# Fitting a nanobody to a Streptomyces HIT family protein

The site on this histidine triad (HIT) family protein from Streptomyces poses a mixed chemical problem. A strand offers backbone groups for hydrogen bonding, while a nearby helix and loops place acidic side chains beside hydrophobic ones. A binder has to cover the nonpolar surface without stranding polar groups away from water.

Target sequence: MTQRSPMECRRAAGLLPDRLMPDCPFCEINLGRAPATFVHEWSDAIAIVPLDPVVEGHTLVISKTHVTDFVTDPAVSASVMKRAAELAGDFPAGAMNLITSRGRAATQSVFHLHVHLVPRAENDGLALPWPTGRTEPTATPRRR

Starting nanobody: EVQLVESGGGLVQAGGSLRLSCVASGIAVSDQTLAWYRQPPGNERDWVATIRRKSTSYADSVKGRFTVSRDNAKNTLYLQMNSLEPEDTATYYCWDFLNNIWGQGTLVTVSS

The predicted pose of the binder on its target:
């Protein structure tokens, strides 16, 4: 009977990816070295509840492979998008944003690829990168 | 209103088995992502297992010993726990992920 540590079990099962960063909070979660509120685990990604959820059902889908953002390795980004869509398919029918950010100016604070699943409702008060209350794309066209 | 009520906890000897139940109201268990968590005495809640519409996943510490399932006719989520160890001693909670509703918990004590 094996009494392997969580990291030894993951390595033996092929669950540890090729790229890990020891100072990355999401890598620490993937390694079993930091706690998180898990929703689900796949071979290539995890789903967790963020520390400060903005709505019920707010979920992070996080690559197991450490890549900085959705541009760094498109194949890893494709796998994360697939897993996010699979999980989102279990949500009740309704509006949702899927959001991922690249760079500090886009509010990225953890430089390890993750996507936000954010359930939306009318008048939920959540901000988007464009102004709220904008009714039409043609409202107030720019003048020359 | 969504409610979750756990039951089936108790005292069991190491190596034994126990089945926990979580009866749901206000949701259909067949449609929801539901999870089991446990809180050992003096510790934080730990993820145990998740059941989704067509998939399950387990924490490494319980793989091969615990099985999550549901009975749609009874609207009940189950956790079958086999080969119990003293380290499995905890209050066990079921969780409706999308509604963020927890049950009140059921205590499992595994004696050596």
């Amino acid at each position: 009977m094996t009494q392997r540590s969580p990291m030894e079990c993951r390595r033996a099962a092929g669950l540890l990816p090729d790229r890990l960063m020891p100072d990355c909070p999401f890598c620490e979660i993937n390694l079993g070295r930091a706690p998180a509120t898990f929703v689900h685990e796949w071979s290539d990604a995890i789903a967790i509840v963020p520390l400060d959820p903005v709505v019920e059902g707010h979920t992070l889908v996080i690559s197991k492979t450490h890549v900085t953002d959705f541009v760094t390795d498109p194949a890893v980004s494709a796998s994360v998008m697939k897993r996010a869509a699979e999980l989102a398919g279990d949500f009740p029918a309704g509006a949702m944003n899927l959001i991922t950010s690249r760079g500090r100016a886009a509010t990225q604070s953890v430089f390890h690829l993750h996507v936000h699943l954010v359930p939306r409702a009318e008048n939920d008060g959540l901000a988007l990168p464009w102004p709220t209350g904008r009714t039409e794309p043609t409202a107030t066209p720019r003048r020359r | 209103e969504v409610q979750l009520v756990e039951s089936g906890g108790g005292l069991v000897q190491a190596g034994g088995s126990l089945r926990l139940s979580c009866v749901a109201s206000g949701i259909a268990v067949s449609d929801q992502t539901l999870a089991w968590y446990r809180q050992p005495p003096g510790n934080e809640r730990d993820w145990v297992a998740t059941i989704r519409r067509k998939s399950t996943s387990y924490a490494d510490s319980v793989k091969g010993r615990f099985t999550v399932s549901r009975d749609n006719a009874k609207n009940t989520l189950y956790l079958q726990m086999n080969s119990l160890e003293p380290e499995d001693t905890a209050t066990y909670y079921c969780w409706d992920f999308l509604n963020n509703i927890w049950g009140q918990g059921t205590l499992v004590t595994v004696s050596s």

Numbering runs sequentially along each chain and follows no antibody scheme. At the start, binder Tyr37 and Thr50 hydrogen-bond to the backbone of target Phe38 and Val39. The binder's CDR2 loop meets target His40 and Asp90, and CDR3 covers a patch that includes target Val39, Val49 and Phe91.

All structures and outcomes here are computed, and none has been confirmed by experiment. Each step modifies the incumbent, the best design so far.

## Step 1: T33K

Set against the incumbent, the T33K variant is predicted to bind far less well. Thr33, in CDR1, only grazes target Val39 and Asp90, and with lysine no reliable pose emerges. A long, charged side chain may be hard to accommodate here, even with an acid nearby.

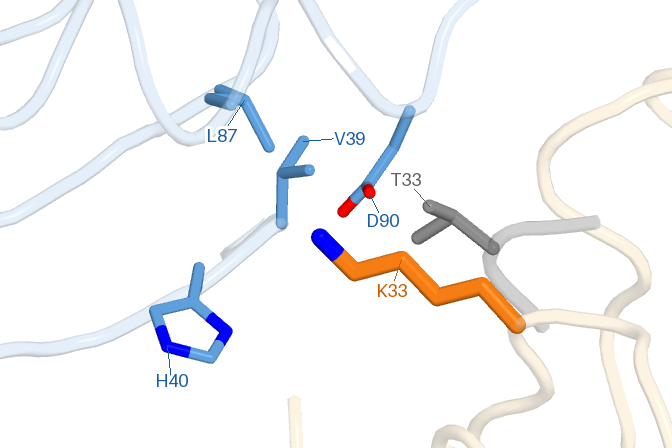
T33K, with the old side chain in gray, the new one in orange, and target Val39, His40, Leu87 and Asp90 in blue. Throughout, dashed lines are the polar contacts of just the one model drawn; the text goes by what most predictions agree on, which may be fewer bonds.

## Step 2: R53N

If the binder undergoes R53N, its complex is expected to form far less readily. Arg53, in CDR2, lies against target Asp90, whereas the asparagine variant cannot be placed with confidence. Arginine's reach and positive charge probably suit this acidic helix end.

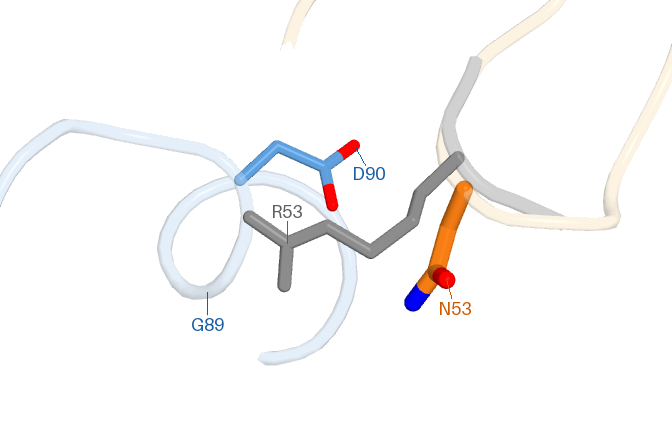
R53N beside target Gly89 and Asp90.

## Step 3: R52E

Per the model, R52E probably lowers affinity. Arg52, also in CDR2, hydrogen-bonds to target His40 and forms a salt bridge with Asp90. Glutamate keeps the His40 bond but brings a negative charge close to Asp90, a likely source of repulsion. Binder Ser57 also loses its bond to His40.

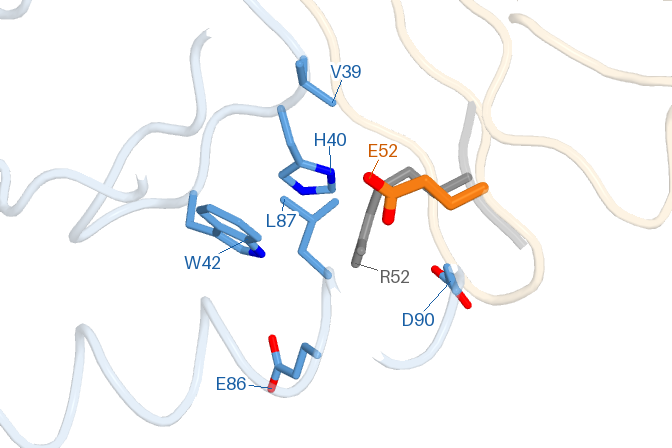
R52E among target His40, Glu86, Leu87 and Asp90.

## Step 4: R52L and F97Y

R52L with F97Y gives a better predicted binder, which becomes the incumbent. Leu52 gives up arginine's salt bridge and hydrogen bond and rests against target His40, Leu87 and Asp90. In CDR3, Tyr97 retains most of phenylalanine's packing while adding hydrogen bonds to target Thr59 and the backbone of Gly57 and His58.

Tyrosine seems suited to a hydrophobic patch with a polar edge, but because the replacements arrive together, neither can take the credit alone.

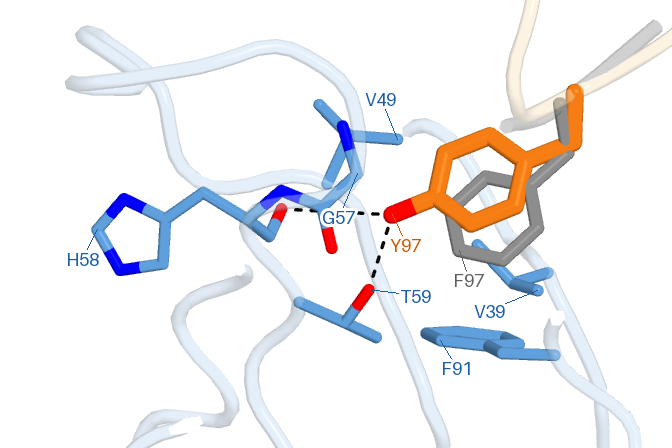
F97Y with target Val39, Val49, Gly57, His58, Thr59 and Phe91.

## Step 5: L98V

L98V renders the binder more potent in predicted binding and is carried forward. Both side chains contact target Phe91 and Pro92 from CDR3, so the differences lie elsewhere. Binder Thr50 gains contact with target His40, Leu52 reaches target Glu86, and Ser55 hydrogen-bonds to that glutamate, while Tyr97 leaves Phe91. The smaller valine may let CDR2 settle closer.

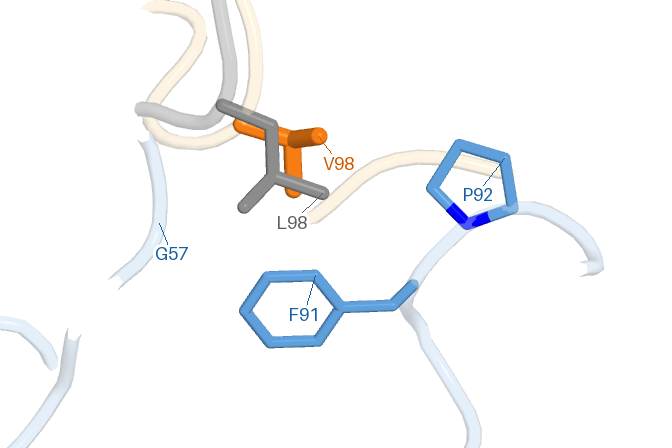
L98V near target Gly57, Phe91 and Pro92.

## Step 6: L52G

Compared with the incumbent, the L52G variant shows inferior modelled binding. Leu52 touches target His40, Glu86, Leu87 and Asp90, but glycine merely brushes Asp90. Hydrogen bonds from binder Ser55 to Glu86 and from Tyr97 to target His58 also disappear. Leucine's bulk apparently fills useful space between strand and helix.

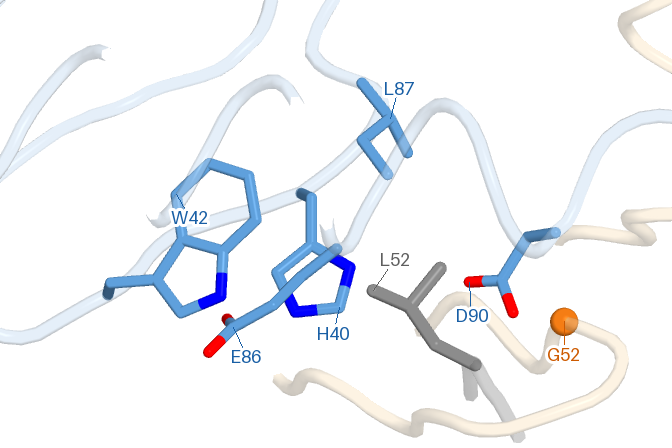
L52G facing target His40, Glu86, Leu87 and Asp90.

## Step 7: Y97S

With Y97S, the complex is predicted to form much less readily. Tyr97 lies against target Val39, Val49, Gly57 and Thr59 and hydrogen-bonds to Thr59 and the His58 backbone. Serine retains only the Val39 contact. A hydroxyl seems of little use without the ring that covers the patch and carries it to its partners.

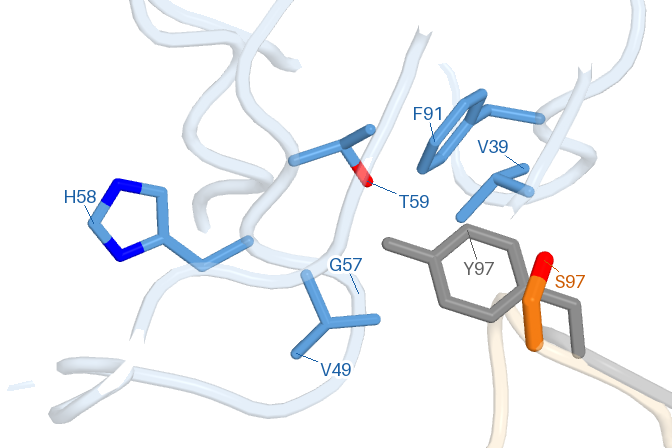
Y97S with target Val39, Val49, His58 and Thr59.

## Step 8: L52R and V98M

Together, L52R and V98M probably reduce affinity, according to the model. Arg52 regains its salt bridge with target Asp90 but lacks leucine's contact with Leu87. Met98 keeps target Phe91 and trades Pro92 for Asp90. Binder Arg53 meanwhile loses hydrogen bonds to target Gly89 and Asp90. Either replacement could be responsible, but a restored salt bridge clearly does not guarantee improvement.

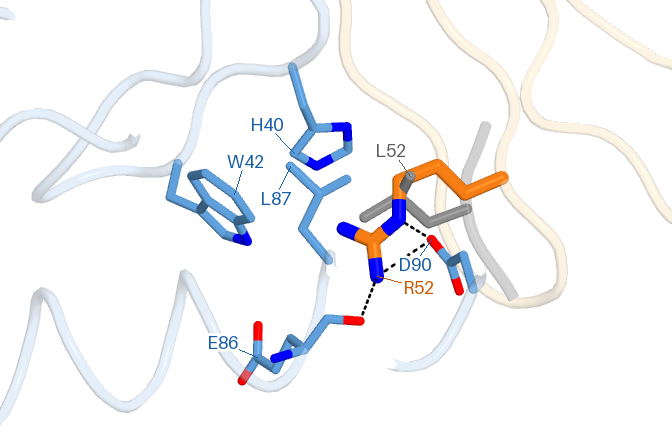
L52R beside target His40, Glu86, Leu87 and Asp90.

## Step 9: T50L

T50L yields what is expected to be a far poorer binder than the incumbent. Thr50, in CDR2, hydrogen-bonds to the backbone of target Val39 and sits against Val39 and His40. The leucine variant has no dependable pose. Its larger side chain lacks a hydroxyl, so it plausibly crowds the strand and forfeits the bond.

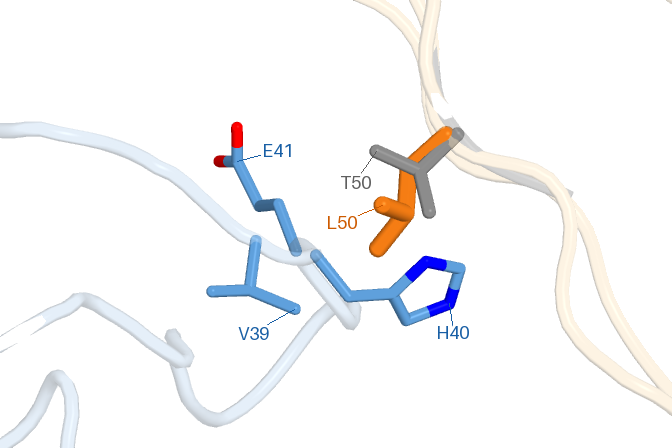
T50L laid onto the earlier design's pose, with target Val39, His40 and Glu41.

## Step 10: T33I

T33I makes the nanobody a more potent binder in the prediction, and this variant becomes the incumbent. Where threonine only skims target Val39, Leu87 and Asp90, isoleucine packs against Leu87, Asp90 and Phe91. It preserves threonine's branched shape while adding nonpolar surface, which probably suits the leucine and phenylalanine opposite.

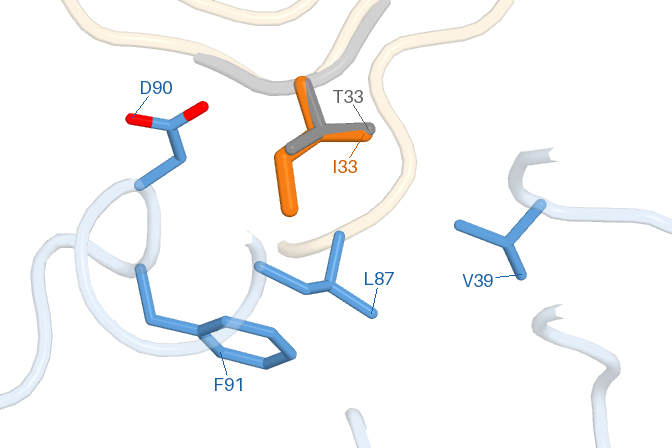
T33I among target Val39, Leu87, Asp90 and Phe91.

## Step 11: W95S

Set against the new incumbent, W95S is computed to bind less well. Trp95, in CDR3, rests on target Thr37, while serine makes no lasting contact. Binder Leu52 and Ser55 also lose touch with target Glu86, among other shifts, suggesting that the large ring helps position the wider interface.

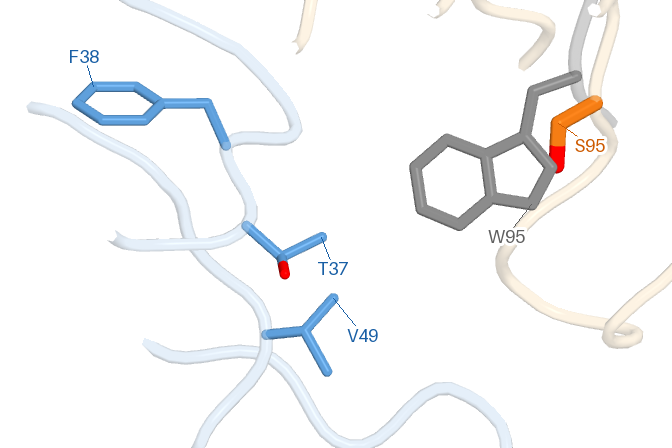
W95S near target Thr37, Phe38 and Val49.

## Step 12: N100L

After N100L, the complex is expected to form far less readily. Asn100, in CDR3, makes only glancing contact with target Glu56, yet the leucine variant cannot be docked with confidence. The contacts do not explain so large an effect.

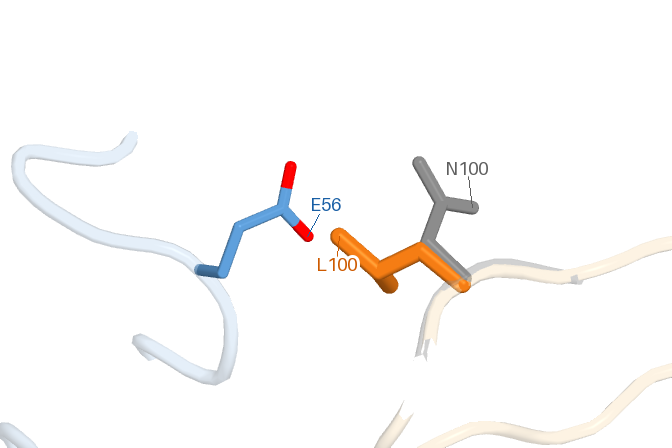
N100L laid onto the earlier design's pose, beside target Glu56.

## Step 13: Y97R

The model suggests that Y97R lowers affinity. Arginine preserves tyrosine's contacts with target Val39 and Val49 and its hydrogen bonds to His58 and Thr59, and even adds one to the Gly57 backbone. However, binder Leu52 and Ser55 disengage from target Glu86. Arginine's reach may explain why it suffers less than serine, though a flexible, charged chain probably fits the valines less well than a ring.

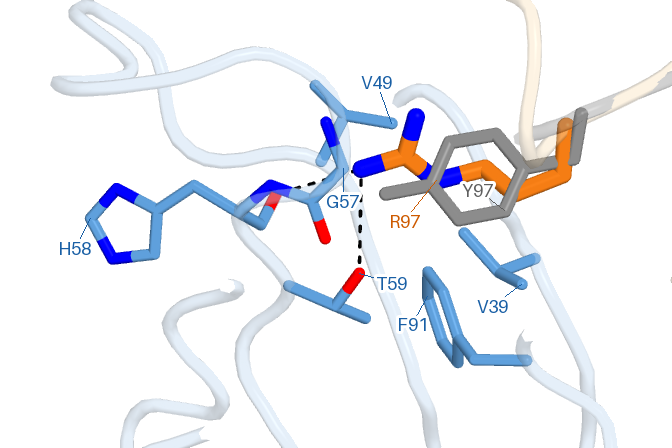
Y97R with target Val39, Val49, Gly57, His58 and Thr59.

## Step 14: S57M

S57M is predicted to give a much poorer binder than the incumbent. Ser57, in CDR2, nestles against target His40 and Glu41, hydrogen-bonding to the histidine and to the glutamate's backbone. With methionine, no trustworthy pose is found. This close polar contact probably needs a small hydrogen-bonding side chain.

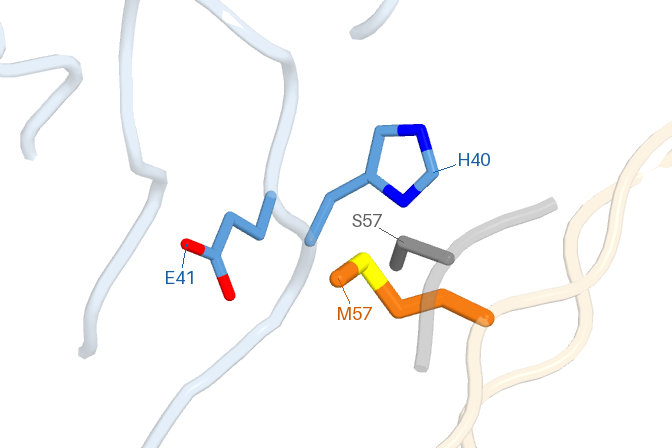
S57M next to target His40 and Glu41.

## Step 15: I33W

I33W renders the binder far less potent in modelled binding. Tryptophan keeps isoleucine's contacts with target Leu87, Asp90 and Phe91, reaches Val39, and hydrogen-bonds to Asp90. Yet binder Leu52 loses target Glu86 and Leu87, and Thr50 loses target His40. The bulky ring may disturb neighboring packing at a cost that the new bonds cannot repay.

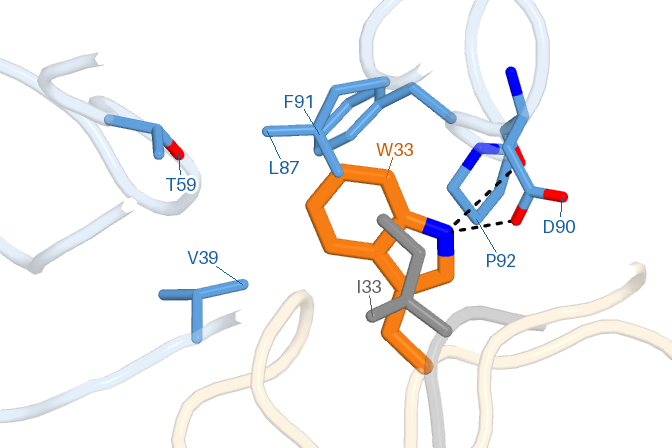
I33W among target Val39, Leu87, Asp90 and Phe91.

## The design with T33I, R52L, F97Y and L98V

The best design overall is the incumbent from step 10. It carries these four replacements, has a confidently modelled interface, and is predicted to bind far better than the starting nanobody.

Final sequence: EVQLVESGGGLVQAGGSLRLSCVASGIAVSDQILAWYRQPPGNERDWVATILRKSTSYADSVKGRFTVSRDNAKNTLYLQMNSLEPEDTATYYCWDYVNNIWGQGTLVTVSS

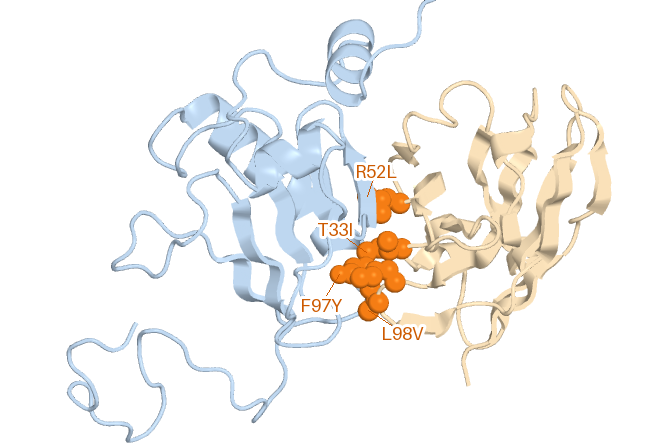
The whole final complex, with the target in pale blue, the binder in pale orange, and side chains that differ from the start as orange spheres.

## What this target wants from a binder

Along the target strand around Val39, His40 and Glu41, the predictions favor small hydroxyl side chains, as in binder Thr50 and Ser57. Facing target Leu87 and Phe91, they favor medium-sized aliphatic residues: binder Ile33, Leu52 and Val98. Aromatic rings suit CDR3, where Trp95 covers target Thr37 and Tyr97 combines packing with hydrogen bonds to target His58 and Thr59. Binder Arg53 supplies the salt bridge to target Asp90, and binder Asn100 is worth keeping, although the reason is unclear.

The predictions disfavor lysine or tryptophan at binder position 33, an acid or glycine at 52, larger hydrophobic residues at 50 and 57, and loss of the rings at 95 and 97. Extra hydrogen bonds or salt bridges appear to be a poor trade when they unsettle neighboring contacts.